# Binding the F5/8 type C domain of silkworm hemocytin

This site on the F5/8 type C domain of Bombyx mori hemocytin mixes aromatic side chains with lysines and polar loops. A binder has to cover the greasy parts without leaving their charged and polar neighbours short of partners. All structures and outcomes here are computed rather than measured, so they may be mistaken.

Target sequence: CTEPLGLIGELPLENIQVSSNSEEKDYLSINGNRGWKPLYNTPGWVMFDFTGPRNITGILTKGGNDGWVTSYKVLYTSDFETFNPVIDKDGKEKIFPANFDGIVSVTNEFHPPIRARYLKVLPQKWNKNIELRIEPIGC

Starting 75-residue minibinder: DYHALENALFAAMTPAQSDETHRQMHERFAKPGAKEGEDPLGDLTPAAAWAFYEAQRKKYFPNETPEEMIERIRR

A model of the two together, with the target as the first chain:
């Protein structure tokens, strides 16, 4: 259960929403040489609509030339009414460590896996600017 | 929960409406001395975020309820 679910997994661009700069959503692709940059760092987020529930086991991220995300949080929902945060073992909203530079990928795993239709990823801290390439992983 | 309304609003807004919404959010909630590289809006609570986005809905989409806007995303 480690298949690409995002742009590499051929999720249509229209199934991905960003907080701003939708014209450059294709830069979210892990395979590109730059990342997507919102026009406004806050709110800054990406949401994936998988059209039906998927088993989501992780998220792979990269940065870009003008910045990188150093931490993010994750929300998920299937009903698009209540977004549920991913929780750490202490019952608190989990903050995932992300990238340390604009080049090297970082993968975070979900234990247990998430089952949801929508996955929303919200950068919390970044170096220079939010610049993000991202691929959800699962099946 | 403000996330559904937030997503629905930004999906429906024109670029100009989106730009103005971002400007107003920063004007209302920016805290002095916020560090570069992290959220400048300080302690924006879920309730304050919902109220802010509901006000934007009333301003730009007065003829749709929050539930109606959210349903547009679900198709």
């Amino acid at each position: 259960c480690t298949e690409p679910l995002g742009l590499i997994g051929e999720l249509p661009l229209e199934n991905i929403q960003v907080s701003s700069n939708s014209e450059e959503k294709d830069y979210l692709s892990i395979n590109g040489n730059r990342g997507w940059k919102p026009l406004y760092n806050t709110p800054g987020w990406v949401m994936f609509d998988f059209t039906g529930p998927r088993n989501i086991t992780g998220i792979l991220t990269k940065g870009g030339n003008d910045g990188w995300v150093t931490s993010y949080k994750v929300l998920y929902t299937s009903d698009f009414e209540t977004f549920n945060p991913v929780i750490d073992k202490d019952g608190k909203e989990k903050i995932f460590p992300a990238n340390f530079d604009g080049i090297v990928s970082v993968t975070n795993e979900f234990h247990p896996p998430i089952r949801a239709r929508y996955l929303k990823v919200l950068p919390q801290k970044w170096n220079k600017n939010i610049e993000l390439r991202i691929e959800p992983i699962g099946c | 929960d403000y996330h559904a309304l937030e997503n629905a609003l930004f999906a429906a807004m024109t670029p100009a409406q989106s730009d103005e919404t971002h400007r107003q959010m920063h004007e209302r909630f920016a805290k002095p001395g916020a560090k570069e590289g992290e959220d400048p809006l300080g302690d924006l609570t879920p309730a304050a975020a919902w109220a802010f986005y509901e006000a934007q809905r009333k301003k730009y989409f007065p003829n749709e309820t929050p539930e109606e806007m959210i349903e547009r995303i679900r198709r």

Each round alters the template, meaning the best design so far. Target residues are marked as such; all others belong to the binder.

## Helix 1 and the patch around target F80

Round 1 is N7S+R57M+I73M. N7 hydrogen-bonds to target Q17 and K120 amid target W45, M47 and F80. I73, in helix 4, also touches target F80, while R57 makes no lasting contact. Relative to the template, the predicted interaction is neither stronger nor weaker. S7 keeps only a backbone hydrogen bond to target Q17, and M73 still meets target F80, suggesting that the asparagine's network is replaceable.

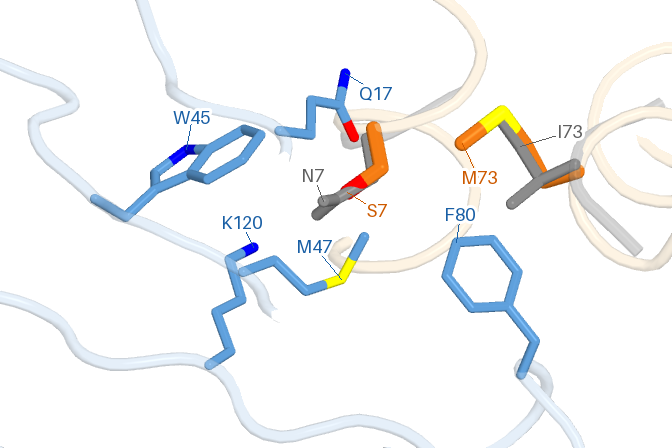
N7S+I73M beside target Q17, W45, M47, F80 and K120, with old side chains gray, new ones orange and target residues blue. In every panel, a dashed line is a polar contact in that particular model; the discussion ignores those that don't recur across predictions.

Round 2, N7I+D19N+H22D, replaces the same asparagine and two helix 2 residues: D19 hydrogen-bonds to target Y40, and H22 rests against target Y40 and P43. Together, the changes appear to disfavor modelled binding. I7 trades hydrogen bonds for nonpolar contact, N19 shifts to target N21 and L39, and D22 meets target S20 and P43. Lost polar pairings may contribute, but no change is isolated.

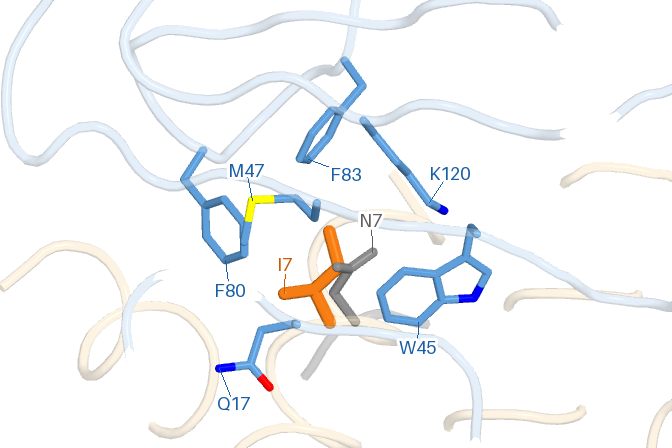
N7I among target Q17, W45, M47, F80, F83 and K120.

Round 3 is A4I+E38W+I70F. A4 and I70 touch target F80, and loop residue E38 forms a salt bridge with target K125. According to the prediction, the binder is no better or worse at holding the target. I4 spreads across target F80 through F83, F70 stays on target F80, and W38 only grazes target W126. Added packing may offset the lost bridge.

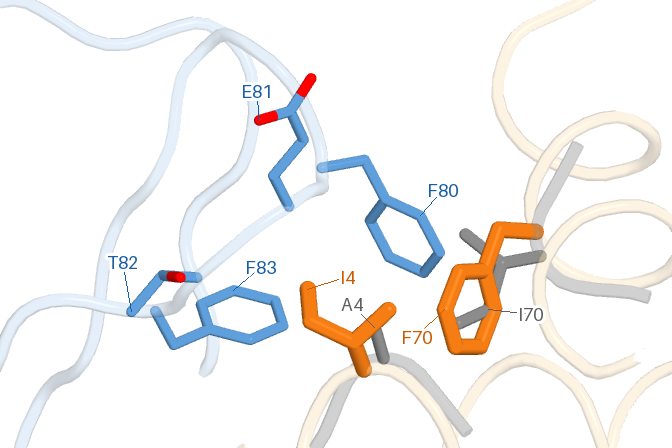
A4I+I70F beside target F80, E81, T82 and F83.

Round 4 is H3M+F10Y+I73V. H3 lies against target L75 and F83 and hydrogen-bonds to target K120; F10 touches target P43, and I73 target F80. The set renders the binder far less potent in the prediction. M3 keeps the packing without the hydrogen bond, Y10 bonds to the backbone of target S19, and V73 retains its contact. Depriving the target lysine of a partner is one plausible cost.

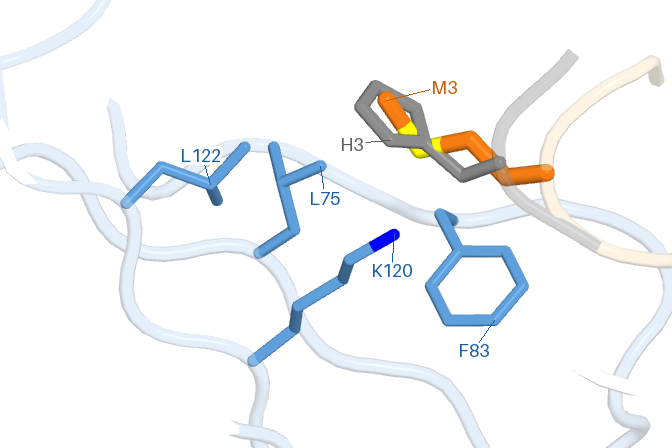
H3M near target L75, F83, K120 and L122.

Round 5, N7S+L44Q+Y53L, again removes the asparagine that bridges target Q17 and K120. L44 has no stable contact, and Y53 brushes target P43. The computed interaction is weaker than the template's. S7 bonds to target Q17, while Q44 and L53 have no steady partners. Since round 1 tolerates serine, the other two changes may disturb the binder's own fold.

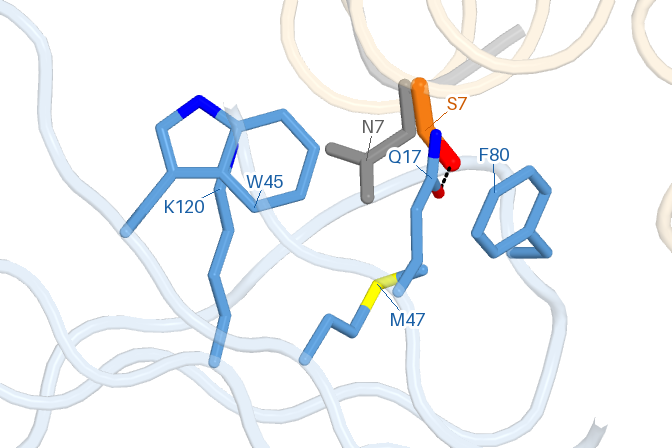
N7S beside target Q17, W45, M47, F80 and K120.

Round 6, N7S+H22D+I73M, alters that asparagine, the histidine on target Y40 and P43, and the isoleucine on target F80. The combination is predicted to favor binding and becomes the template. S7 bonds to target Q17, D22 meets target S20, and M73 adds packing and a backbone hydrogen bond to target Y118. Comparison with round 1 points to gaining D22 or keeping R57, without separating them.

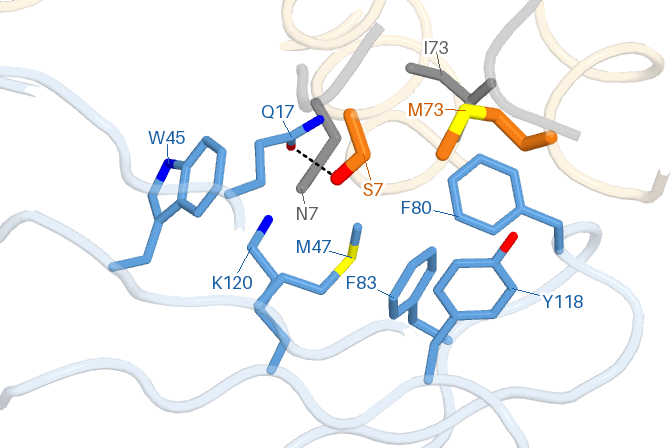
N7S+I73M with target Q17, W45, M47, F80, F83, Y118 and K120.

## The target's lysines and polar rim

Round 7 is E6Y+S18T+E38T. E6 and E38 form salt bridges with target K120 and K125 respectively, and S18 skims target S19. According to the prediction, the binder becomes much worse at holding the target. Y6 preserves the contacts with target W45, but both threonines touch only lightly and both bridges disappear. Lost charge pairing is a likely cause, although round 3 tolerates losing E38.

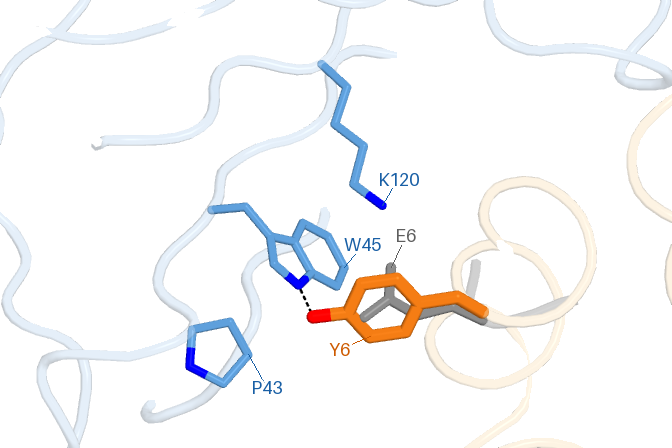
E6Y beside target P43, W45 and K120.

Round 8 is D19H+G37F+R75Y. D19 bonds to the backbone of target N21, while the backbones of G37 and R75 bond to target W126 and R117 respectively. The changes leave the binder far less potent in the model. Its placement on the target becomes too uncertain for contacts to explain the loss.

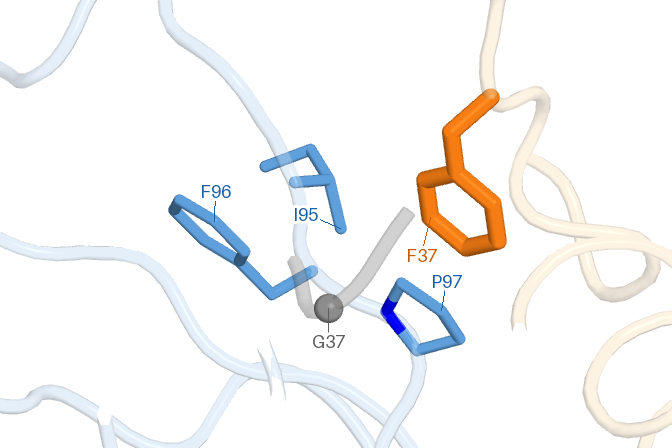
G37F, with the old binder overlaid on the new pose near target I95, F96 and P97.

## The aromatic patch and its flanking loops

Round 9 is A4L+S7I+D19N. A4 touches target F80 and F83, S7 bonds to target Q17, and D19 meets target N21 and L39. The predicted interaction is stronger, and this design becomes the template. L4 also reaches target E81, I7 nestles among target W45, M47, F80, F83 and K120, and N19 keeps the aspartate's contacts. Fuller coverage of the patch may help, though I7 and N19 also feature in round 2's loss, so context seems to matter.

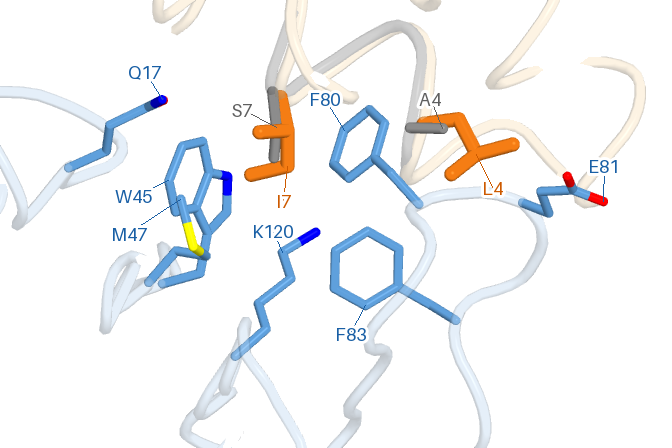
A4L+S7I among target Q17, W45, M47, F80, E81, F83 and K120.

Round 10, L4A+N19D+E38G, reverts the leucine on the aromatic patch and the asparagine by target N21, and removes the partner of target K125. The set appears to disfavor modelled binding strongly. A4 touches only target F80, D19 keeps its hydrogen bond, and G38 makes no salt bridge. Reduced packing and lost charge pairing probably add up.

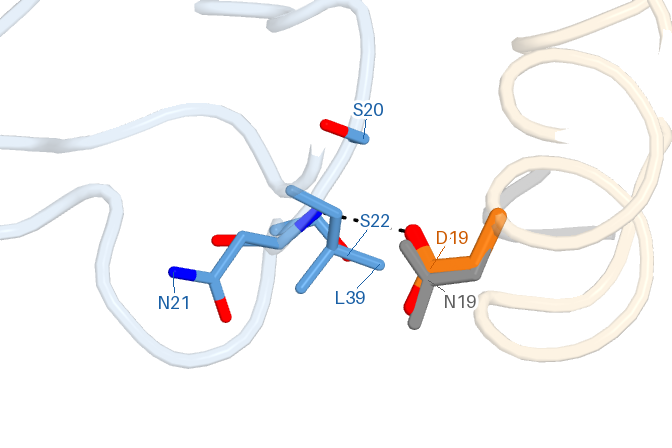
N19D beside target S20, N21, S22 and L39.

Round 11 is D1H+G37W+R74K. The old residues hydrogen-bond to the backbones of target F83, W126 and F80 respectively. The binder is predicted to hold the target far less well. H1 and K74 lose those bonds, though K74 pairs with target E81. W37 keeps its bond, but neighbouring E38 loses packing against target K125. Several small disruptions may share the blame.

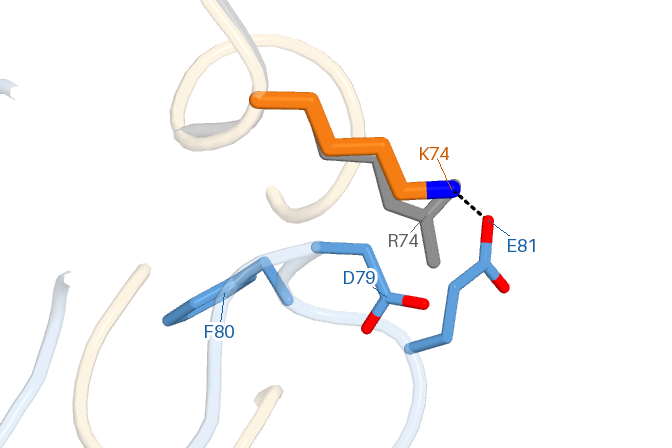
R74K beside target D79, F80 and E81.

Round 12 is I7Y+R23M+H26V. I7 sits within the aromatic patch, R23 touches target Y40, and H26 touches target Y40 and T42. The changes render the binder much less potent in the prediction, and no reliable arrangement emerges. Tyrosine may be too large for position 7, but there are no dependable contacts to confirm it.

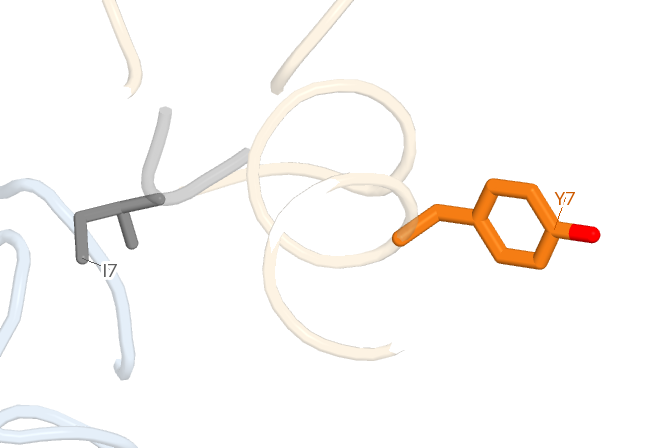
I7Y, with the old binder overlaid on the new pose.

Round 13, L4A+I7S+S18A, shrinks two residues covering target F80 and F83, plus a serine that skims target S19 and S22. Relative to the template, the computed interaction is weaker. A4 retains only target F80, S7 gains a hydrogen bond to target K120, and A18 remains peripheral. Thinner nonpolar coverage is the likely cost.

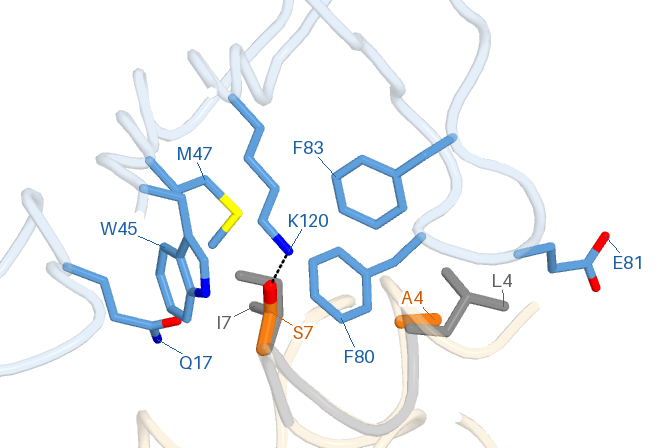
L4A+I7S among target Q17, W45, M47, F80, E81, F83 and K120.

Round 14, I7S+S18K+E68S, replaces the isoleucine in the patch, the same peripheral serine, and a glutamate with no steady target contact. The set appears to favor predicted binding slightly and becomes the template. S7 bonds to target K120 while touching target M47, F80 and F83. K18 only grazes the target, and S68 has no lasting contact. Set beside round 13, this suggests that bulk matters more at position 4 than at 7.

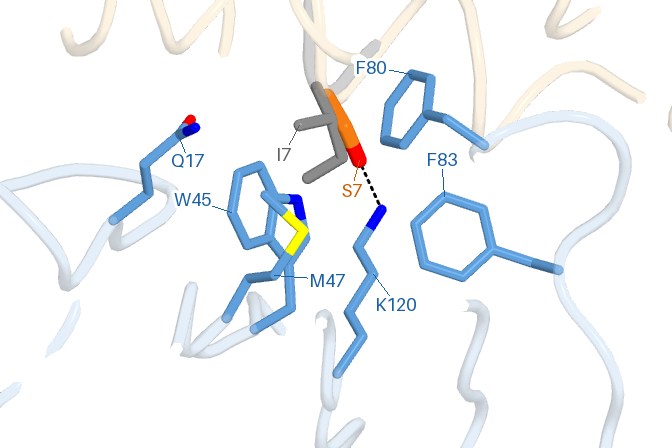
I7S among target Q17, W45, M47, F80, F83 and K120.

## The loop around target T42 and the helix faces

Round 15 is D1N+G37I+P40T. D1 and G37 bond to the backbones of target F83 and W126 respectively, and P40 rests on target N41 and T42. According to the prediction, the binder is worse at holding the target. N1 keeps its bond, I37 switches its backbone pairing to target Q124, and T40 hardly reaches target T42. The glycine and proline may set a loop shape that suits this edge.

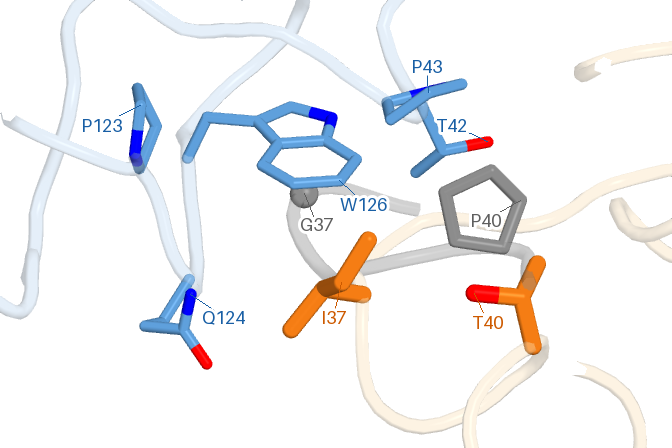
G37I+P40T, with the old binder overlaid on the new pose near target T42, P43, P123, Q124 and W126.

Round 16 is S7M+P15N+D22I. S7 hydrogen-bonds to target K120, P15 touches target E23, and D22 hydrogen-bonds to target T42. The changes lower the binder's expected potency. M7 adds contact with target W45, N15 meets target S22, and I22 lies against target S19, S20 and P43. The new packing may not repay the loss of both hydrogen bonds and of the E38 salt bridge.

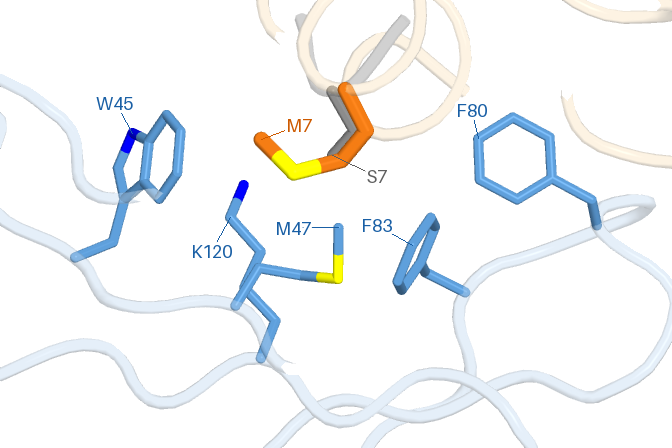
S7M among target W45, M47, F80, F83 and K120.

Round 17 is L4I+F10S+M73Q. L4 covers target F80, E81 and F83, F10 meets target S19 and W45, and M73 lies against target F80 and Y118. The modelled interaction is slightly weaker than the template's. I4 adds target T82, but S10 loses target S19 and Q73 loses its packing on target Y118. I70 and R74 also stop resting against target F80, so reduced aromatic coverage may explain the dip.

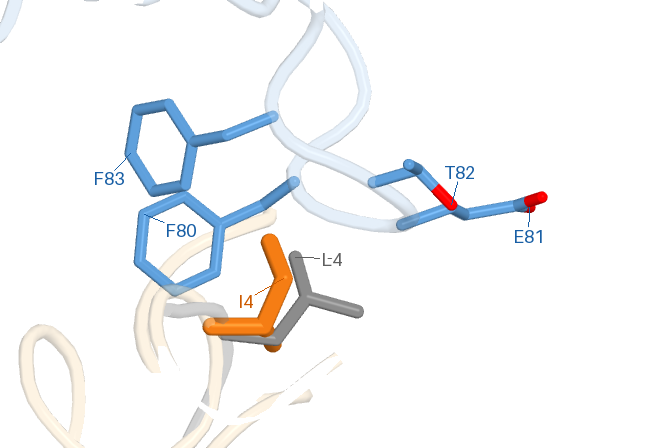
L4I beside target F80, E81, T82 and F83.

## The whole interface

The best design comes from round 14. It carries A4L+N7S+S18K+D19N+H22D+E68S+I73M, has a confidently modelled interface, and is predicted to bind far better than the start.

Final sequence: DYHLLESALFAAMTPAQKNETDRQMHERFAKPGAKEGEDPLGDLTPAAAWAFYEAQRKKYFPNETPESMIERMRR

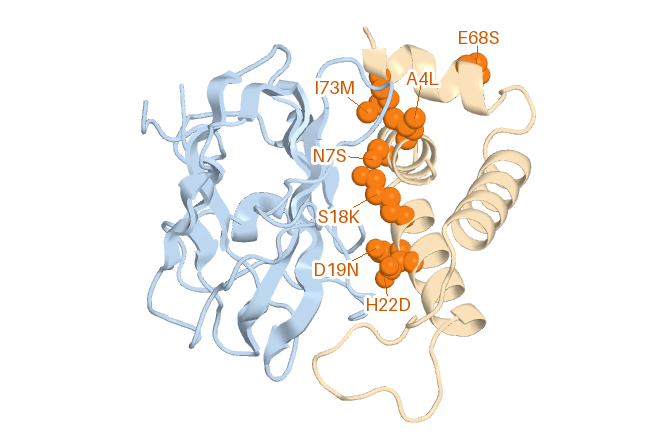
The final complex, with the target pale blue, the binder pale orange and side chains that differ from the start as orange spheres.

The predictions favor nonpolar cover over target F80, F83 and Y118, supplied by L4, I70 and M73, with F10 against target W45. They also favor polar partners for target K120: H3, an acidic E6 and a small S7, although isoleucine can serve at position 7. Along the rim, they favor hydrogen bonds from N19 and D22 to target N21 and T42, and a loop that keeps G37, P40 and an acidic E38 facing target K125.

Because changes come in groups, each preference is an inference. The predictions argue against alanine at position 4, tyrosine or methionine at 7, bulky residues at 37, and stripping the target's lysines of their partners.